# Stepwise mutation of a nanobody against a DUF386 protein

The target was a bacterial DUF386 domain-containing protein.

Target sequence: MAIFGNIEILKKQIKDTRFSTAFEYLTKVLNEKSEEYKRLKSYNLNAFEKIVLDKNNFALEQTYFSKDREKCFFEAHIKNIDVQFILEGEEIIEVDNIKNLNVYFKYNENMDLIKYGDSNFSSSIKLKKGDIAIFFPDDAHMPCIKINEPIKVIKTVVKVKV

Starting nanobody (VHH), numbered sequentially along the chain: QVQLQESGGGLVQPGGSLRLSCAASGSTIDLLRIGWYRQVPGKERELVATINFYDLTSFADSARGRFTISRGNAKNTVYLQMNNLKPEDTAVYYCWSDSLSTVDGDTWGQGTQVTVSS

Backbone model:
Amino acid sequence: MAIFGNIEILKKQIKDTRFSTAFEYLTKVLNEKSEEYKRLKSYNLNAFEKIVLDKNNFALEQTYFSKDREKCFFEAHIKNIDVQFILEGEEIIEVDNIKNLNVYFKYNENMDLIKYGDSNFSSSIKLKKGDIAIFFPDDAHMPCIKINEPIKVIKTVVKVKV
Amino acid sequence: QVQLQESGGGLVQPGGSLRLSCAASGSTIDLLRIGWYRQVPGKERELVATINFYDLTSFADSARGRFTISRGNAKNTVYLQMNNLKPEDTAVYYCWSDSLSTVDGDTWGQGTQVTVSS
């Protein structure tokens, strides 16, 4: 089941040690003096970079403009849990259980990705700077949706091995 | 398994154009993060252009404004259109796809030679 909230609260509540590396990395991302923060702030728009954290964890550091919902899609992952964190900007992520959705594109092992069709009854979560969302394999999610107007988002997504 | 095969390299004069093709098998190109690297002998491979499954594209500074990257659905193929070619664009061009399942696992094509002769 998807989990979301402010990172400072969630890192105290979540005791699953699979997330230890993710929370250590995100603590550095929030620290304006860190190399991680400076790197994320320095990316050009449309950056998408893979950063290896350890043997079970990597981050996808990215920048983009949030967009109209009609240009977004539902996705899910089998091998990794998503820990999505907003450093700058804001967006909506819709979430639904994969059992309620039809597969649109079958699972791709290299990308760890399934695309799903649209949902009739998804939940919407609004994320801003300092918020995280955690999506498990059963949590189909549609990220990148603008709240009001398209704005620049600086996001990192930690992939945590299941 | 994703497999990548490049084509379209060759000899071209400065200011000319070439279109490189990367045919993918084992997955649809709509689901891949895929792009192009190039290598001059004696130097490291350098990124040229990427396209991700969100349809966002990125280019190295040396390619920006001259190269475009696109997808051809009918042939499961990614194209690199290279315009206004310069002698410094001479290299072996490799199609590449990234694994986002694990911490490692890049997939590479065999490479295609592009030569821009003055």

No binding was measured, and every structure and outcome described here was a computed prediction.

## Step 1. p.Ser101Glu and p.Val103Thr

Here two mutations in the binder's CDR3, p.Ser101Glu and p.Val103Thr, were examined. They diminished predicted binding relative to the starting design, which remained the reference, or best design so far.

Ser101 had hydrogen-bonded to the target backbone at Glu109, Asn110 and Asp112, while Val103 lay against target Val52 and Phe58. The variant could not be placed reliably. Glutamate may have been repelled by its acidic neighbours, or threonine may have been too polar for its site.

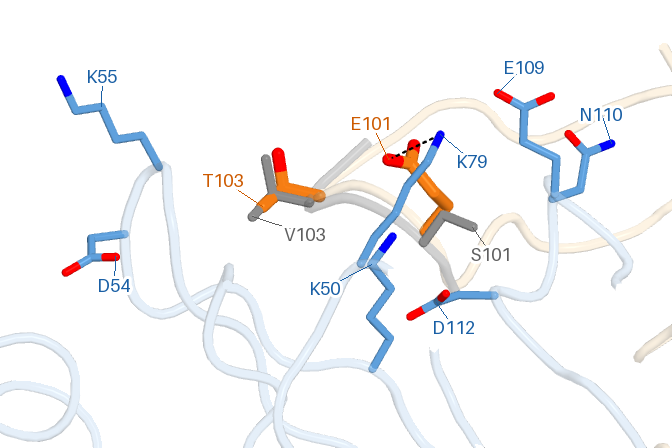
Mutations p.Ser101Glu and p.Val103Thr, with old side chains in gray, new ones in orange, and target residues including Lys50, Glu109 and Asp112 in blue. Only one of the repeated predictions is pictured each time, with dashes for its possible hydrogen bonds; the text goes by what most predictions agree on, which may be fewer bonds.

## Step 2. p.Phe53Tyr, p.Asp98Ser and p.Ser101Asn

Carrying p.Phe53Tyr, p.Asp98Ser and p.Ser101Asn, the nanobody was predicted to bind far less readily, and the reference stood.

Phe53 in CDR2 had rested on target Met111 and Leu113, a nonpolar surface that might accommodate a hydroxyl poorly. Asp98 in CDR3 had only grazed the target, whereas Ser101 had supplied hydrogen bonds. No dependable binding mode emerged, and no single mutation could be blamed.

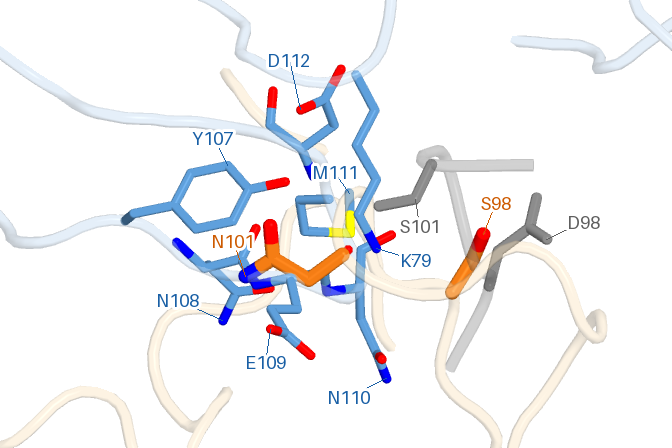
Mutations p.Ser101Asn and p.Asp98Ser overlaid on the reference pose, with target Lys79 and Tyr107 to Asp112.

## Step 3. p.Thr28Ile and p.Leu31Phe

When p.Thr28Ile and p.Leu31Phe were made in CDR1, predicted binding was poorer, and neither was kept.

Thr28 had lacked a stable partner, but Leu31 had nestled among target Phe105, Asn108, Leu113 and Lys115. An aromatic ring may have been too bulky there, although the variant's placement was too uncertain to tell.

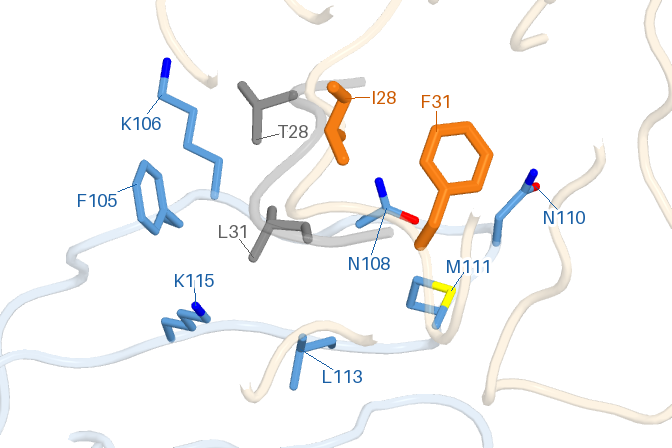
Mutations p.Leu31Phe and p.Thr28Ile overlaid on the reference pose, with target Phe105, Asn108, Leu113 and Lys115.

## Step 4. p.Ser99Gln

With p.Ser99Gln applied in CDR3, modelled binding was roughly maintained, and the reference kept its serine.

Both residues hydrogen-bonded to target Asn110 and, through their backbone, to target Lys50. Glutamine also packed against Asn110, but binder Ser101 lost a hydrogen bond to that residue's backbone and binder Leu31 left target Lys115. Gains and losses plausibly cancelled.

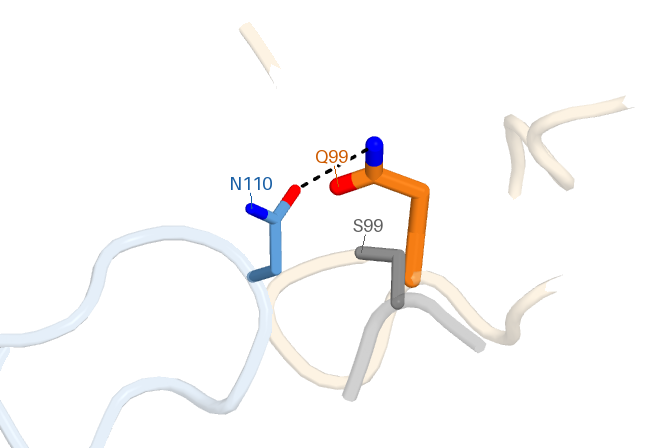
Mutation p.Ser99Gln beside target Asn110.

## Step 5. p.Val103Met

With p.Val103Met, the binder was expected to bind less tightly, so valine stayed.

Methionine preserved the backbone hydrogen bond to target Lys50 and the packing against Val52 and Phe58, and additionally reached Lys55 and Asn56. These contacts did not explain the decline, though ordering a longer, flexible side chain may have carried a cost.

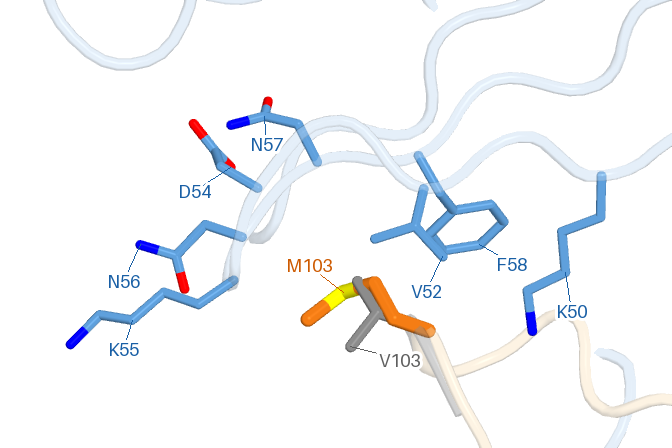
Mutation p.Val103Met with target Lys50, Val52, Lys55, Asn56 and Phe58.

## Step 6. p.Asp98Arg

Here p.Asp98Arg was examined. It greatly diminished predicted binding and was discarded.

Asp98 had only brushed target Lys50, Asn110 and Met111, yet the arginine variant yielded no trustworthy complex. A long, positive side chain near Lys50 could have replaced attraction with repulsion and crowding.

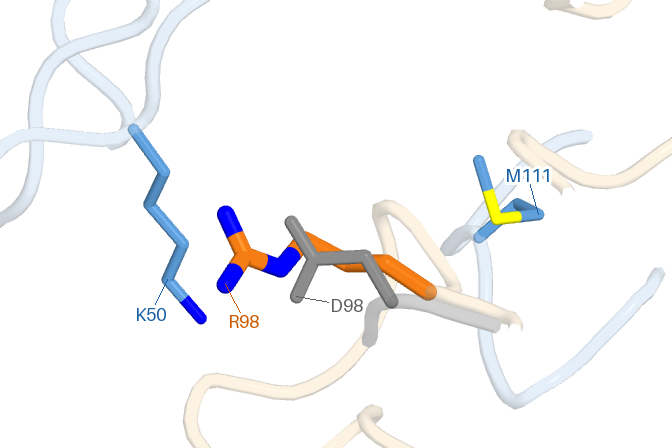
Mutation p.Asp98Arg overlaid on the reference pose, with target Lys50 and Met111.

## Step 7. p.Asp30Glu

Carrying p.Asp30Glu in CDR1, the nanobody was predicted to bind more readily and became the reference.

Both acidic residues lay against target Phe105, and the extra methylene of glutamate perhaps let it meet the ring more comfortably. In CDR2, Leu56 also gained contact with target Phe48.

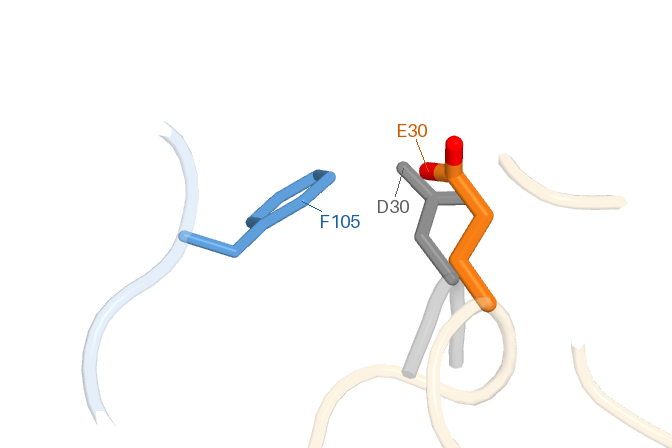
Mutation p.Asp30Glu beside target Phe105.

## Step 8. p.Leu31Ile and p.Ser99Asp

When p.Leu31Ile and p.Ser99Asp were made, computed binding was better, and both entered the reference.

In the preceding reference, Leu31 had touched target Phe105, Asn108 and Lys115, whereas Ile31 sat against Asn108 and Leu113. Asp99 retained the backbone hydrogen bond to target Lys50 and bonded to Asn110, whose backbone serine had engaged. Either the altered branching at 31 or the carboxylate at 99 could have helped, despite weakened CDR2 packing against target Phe48 and Tyr64.

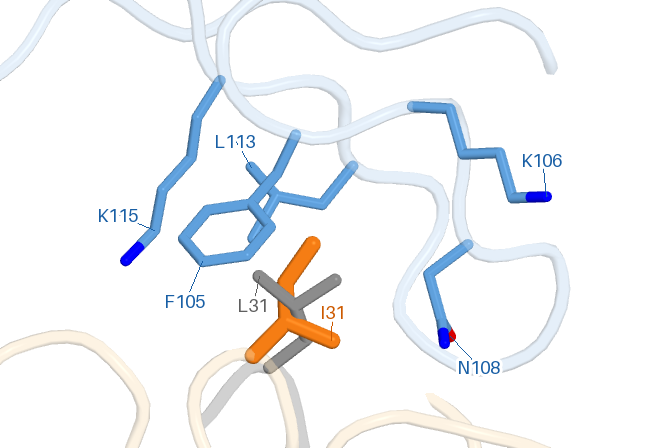
Mutation p.Leu31Ile with target Phe105, Asn108, Leu113 and Lys115.

## Step 9. p.Tyr54Asp

With p.Tyr54Asp applied in CDR2, predicted binding was reduced, and tyrosine was retained.

Tyr54 had leaned on target Phe73 and hydrogen-bonded to Glu75. Aspartate found no lasting partner, presumably because it was short and shared the charge of Glu75. CDR1 also lost contacts with target Phe105, Met111 and Leu113.

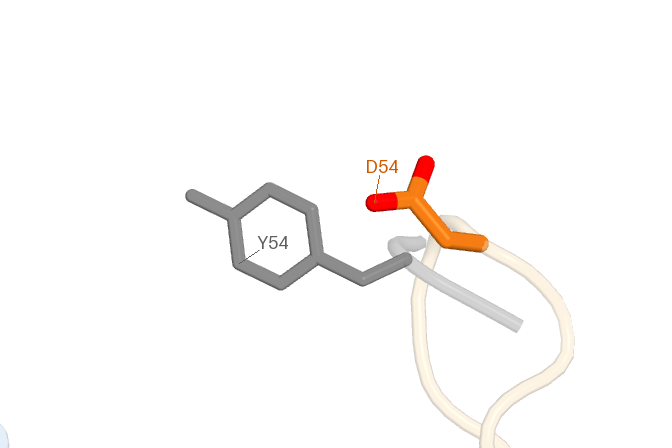
Mutation p.Tyr54Asp, with the old binder overlaid on the new pose and no target residue near enough to draw.

## Step 10. p.Leu32Met, p.Arg33Phe and p.Leu100Arg

With p.Leu32Met, p.Arg33Phe and p.Leu100Arg, the binder was expected to bind much less tightly, and none was adopted.

In CDR1, Met32 largely gave up leucine's contact with target Met111. Phe33 packed against target Phe48 and Met111 but lacked arginine's hydrogen bond to the Phe48 backbone. In CDR3, Arg100 kept leucine's contacts, placing a charge among target Phe48, Leu60 and Met111. Burying that charge was a plausible but unisolated penalty, and a new salt bridge from binder Asp98 to target Lys50 did not rescue the variant.

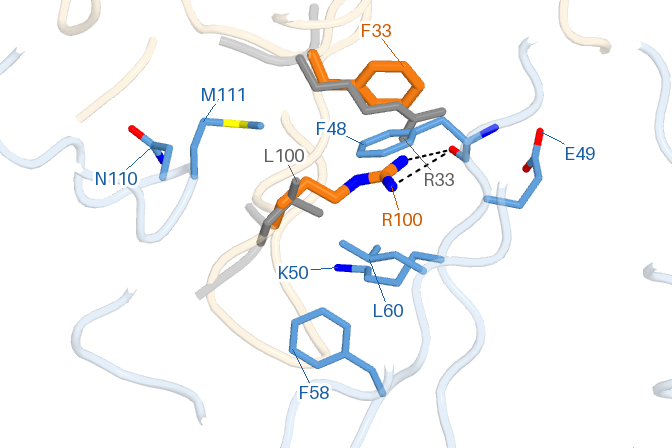
Mutations p.Leu100Arg and p.Arg33Phe with target Phe48, Leu60, Asn110 and Met111.

## Step 11. p.Glu30Asp

Here the reversion p.Glu30Asp was examined. It diminished modelled binding, so glutamate remained.

The shorter side chain scarcely reached target Phe105, and binder Asp99 lost its hydrogen bond to target Asn110. Together with step 7, this suggested that length mattered at position 30, since the charge was unchanged.

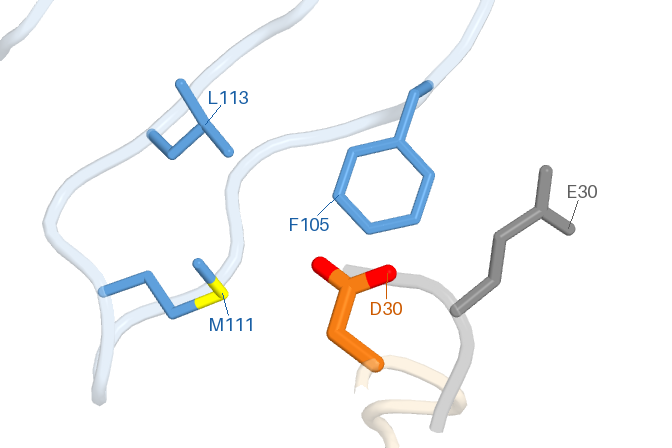
Mutation p.Glu30Asp with target Phe105, Met111 and Leu113.

## Step 12. p.Thr102Val

Carrying p.Thr102Val in CDR3, the nanobody was predicted to bind more readily and replaced the reference.

Exchanging a hydroxyl for a methyl preserved the backbone hydrogen bond to target Lys50. Elsewhere, binder Thr28 met target Phe105, Asp98 formed a salt bridge with target Lys50, and Ser101 bonded to the backbone of target Glu109, while Asp99 lost its bond to target Asn110. The benefit may have reflected these adjustments or a nonpolar group near target Phe58.

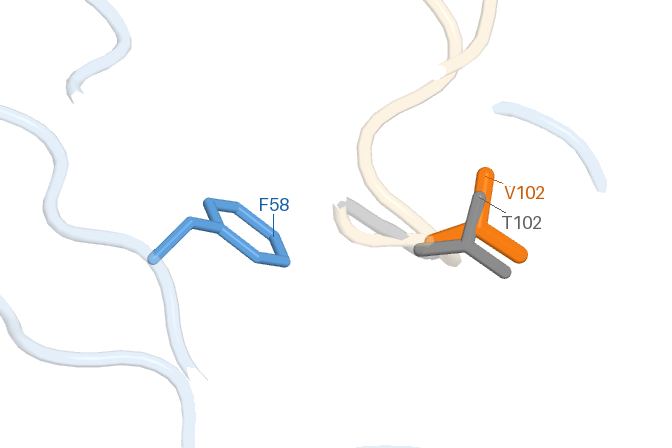
Mutation p.Thr102Val beside target Phe58.

## Step 13. p.Thr28His, p.Val102Ile and p.Gly105Pro

When p.Thr28His, p.Val102Ile and p.Gly105Pro were made, predicted binding was better, and all three were carried forward.

His28 maintained contact with target Phe105. In place of valine's backbone bond, Ile102 packed against target Val52 and the stretch from Lys55 to Phe58. Binder Gly105 had skimmed target Lys50; proline made no persistent contact but may have stiffened CDR3. The backbones of binder Glu30 and Tyr54 gained hydrogen bonds to target Lys115 and Lys67, respectively, while losses included the Asp98 salt bridge. Broader packing at 102 was a plausible contributor, but was not tested alone.

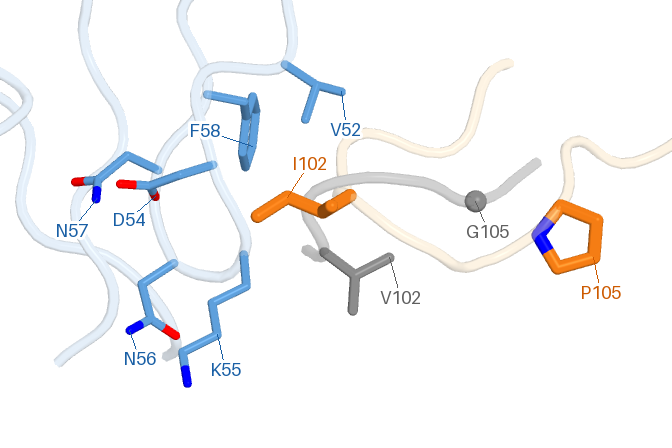
Mutations p.Val102Ile and p.Gly105Pro with target Val52 and Asp54 to Phe58.

## Step 14. p.Tyr54Asn

With p.Tyr54Asn applied, computed binding was sharply reduced, leaving the reference unchanged.

Tyr54 had engaged target Lys67, Phe73 and Glu75, and the asparagine variant had no well-defined position on the target. Because a neutral replacement also fared poorly, loss of the long phenolic side chain seemed a better common explanation for steps 9 and 14 than charge.

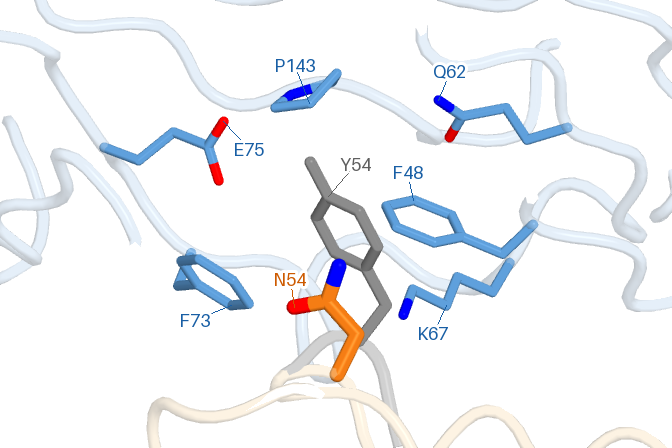
Mutation p.Tyr54Asn with target Lys67, Phe73 and Glu75.

## Step 15. p.Ser101Leu

With p.Ser101Leu, the binder was expected to bind far less tightly, and serine was kept.

In this reference, the Ser101 backbone hydrogen-bonded to target Lys50. Leucine instead pressed against target Phe58, Lys79 and Asp112. Binder Leu100 acquired a backbone bond to Lys50, but Asp99 lost its bonds to target Lys50 and Asn110, suggesting that the added bulk disturbed the loop.

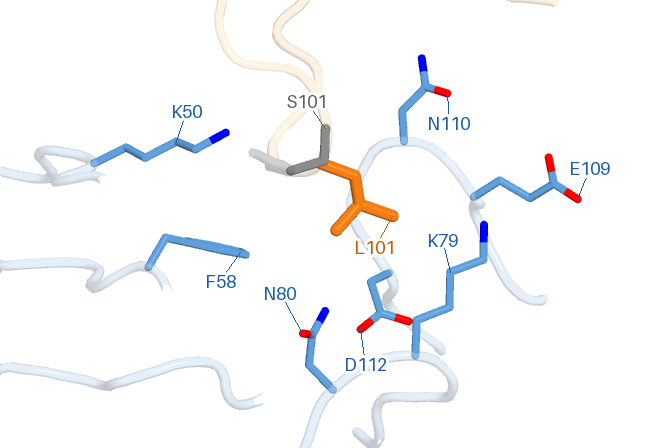
Mutation p.Ser101Leu with target Lys50, Phe58, Lys79 and Asp112.

## Step 16. p.Asn52Gly, p.Tyr54Phe and p.Asp99Glu

Here p.Asn52Gly, p.Tyr54Phe and p.Asp99Glu were examined. They greatly diminished predicted binding and were set aside.

Binder Asn52 had made only glancing contact with target Phe48, but glycine could have loosened CDR2. Phe54 lacked the hydroxyl for bonding to target Glu75, and Glu99 lengthened a side chain already fitted against target Asn110. With no reliable model of the complex, these possibilities remained unresolved.

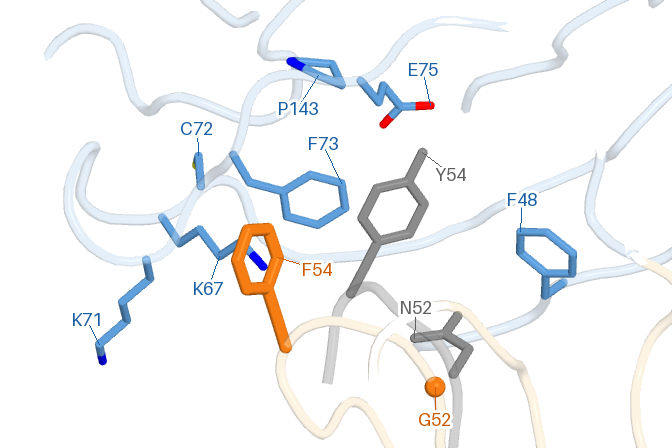
Mutations p.Tyr54Phe and p.Asn52Gly overlaid on the reference pose, with target Phe48, Lys67, Phe73 and Glu75.

## Step 17. p.Leu32Tyr

Carrying p.Leu32Tyr, the nanobody was predicted to bind much less readily, and the reference stood.

Leu32 had by then only marginal contact with target Asn108 and Met111. Tyrosine packed against both and hydrogen-bonded to Asn108, yet binder Leu100 lost contact with target Phe48. The ring may have gained its contacts at the expense of a more valuable one.

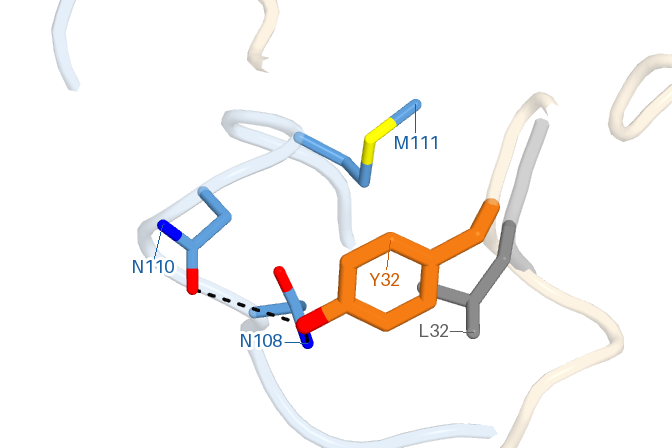
Mutation p.Leu32Tyr with target Asn108, Asn110 and Met111.

## Step 18. p.Ser27Asp, p.Asp99Leu and p.Ser101Asn

When p.Ser27Asp, p.Asp99Leu and p.Ser101Asn were made, modelled binding was far poorer, and none was retained.

Ser27 in CDR1 had hydrogen-bonded to target Asn108, Asp99 to target Asn110, and the Ser101 backbone to target Lys50. The variant's docking was uncertain. Leucine removed a polar partner for Asn110 and asparagine again enlarged position 101, but any of the three mutations could have contributed.

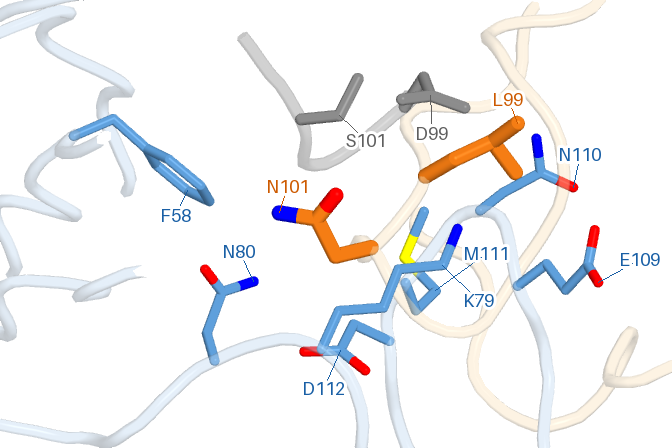
Mutations p.Ser101Asn and p.Asp99Leu overlaid on the reference pose, with target Phe58, Lys79, Asn110 and Asp112.

## The resulting design and the target's preferences

The best design came from step 13 and was predicted to bind far better than the starting nanobody, through a confidently modelled interface. It carried p.Thr28His, p.Asp30Glu, p.Leu31Ile, p.Ser99Asp, p.Thr102Ile and p.Gly105Pro.

Final sequence: QVQLQESGGGLVQPGGSLRLSCAASGSHIEILRIGWYRQVPGKERELVATINFYDLTSFADSARGRFTISRGNAKNTVYLQMNNLKPEDTAVYYCWSDDLSIVDPDTWGQGTQVTVSS

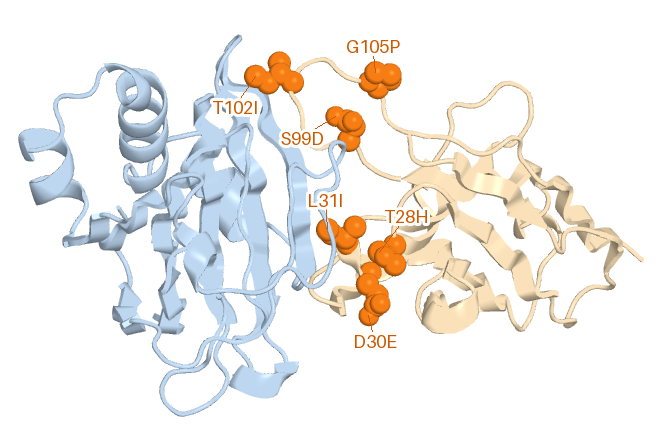
The final complex, with the target in pale blue, the binder in pale orange, and side chains that differ from the start as orange spheres.

In CDR3, the predictions favored aliphatic side chains on a backbone hydrogen-bonded to target Lys50. Leu100 covered target Phe48, Leu60 and Met111, and Ile102 covered target Val52 and Phe58. Position 99 accommodated polar partners for target Asn110, while position 101 appeared to need a small residue, as every variant replacing its serine fared worse.

In CDR2, they favored tyrosine at 54 against target Phe73 and Glu75, with binder Phe53 resting on target Phe48, Met111 and Leu113. In CDR1, they preferred glutamate to aspartate at 30, beside target Phe105, and were consistent with aliphatic residues at 31 and 32. Binder Ser27 and Arg33 supplied hydrogen bonds to target Asn108 and the Phe48 backbone, respectively.

The predictions argued against arginine at binder position 98, short polar residues at 54, added bulk at 32, 101 or 103 and, less certainly, a charge at 100. Larger side chains often touched more of the target without improving predicted binding, so added contact alone was a poor guide.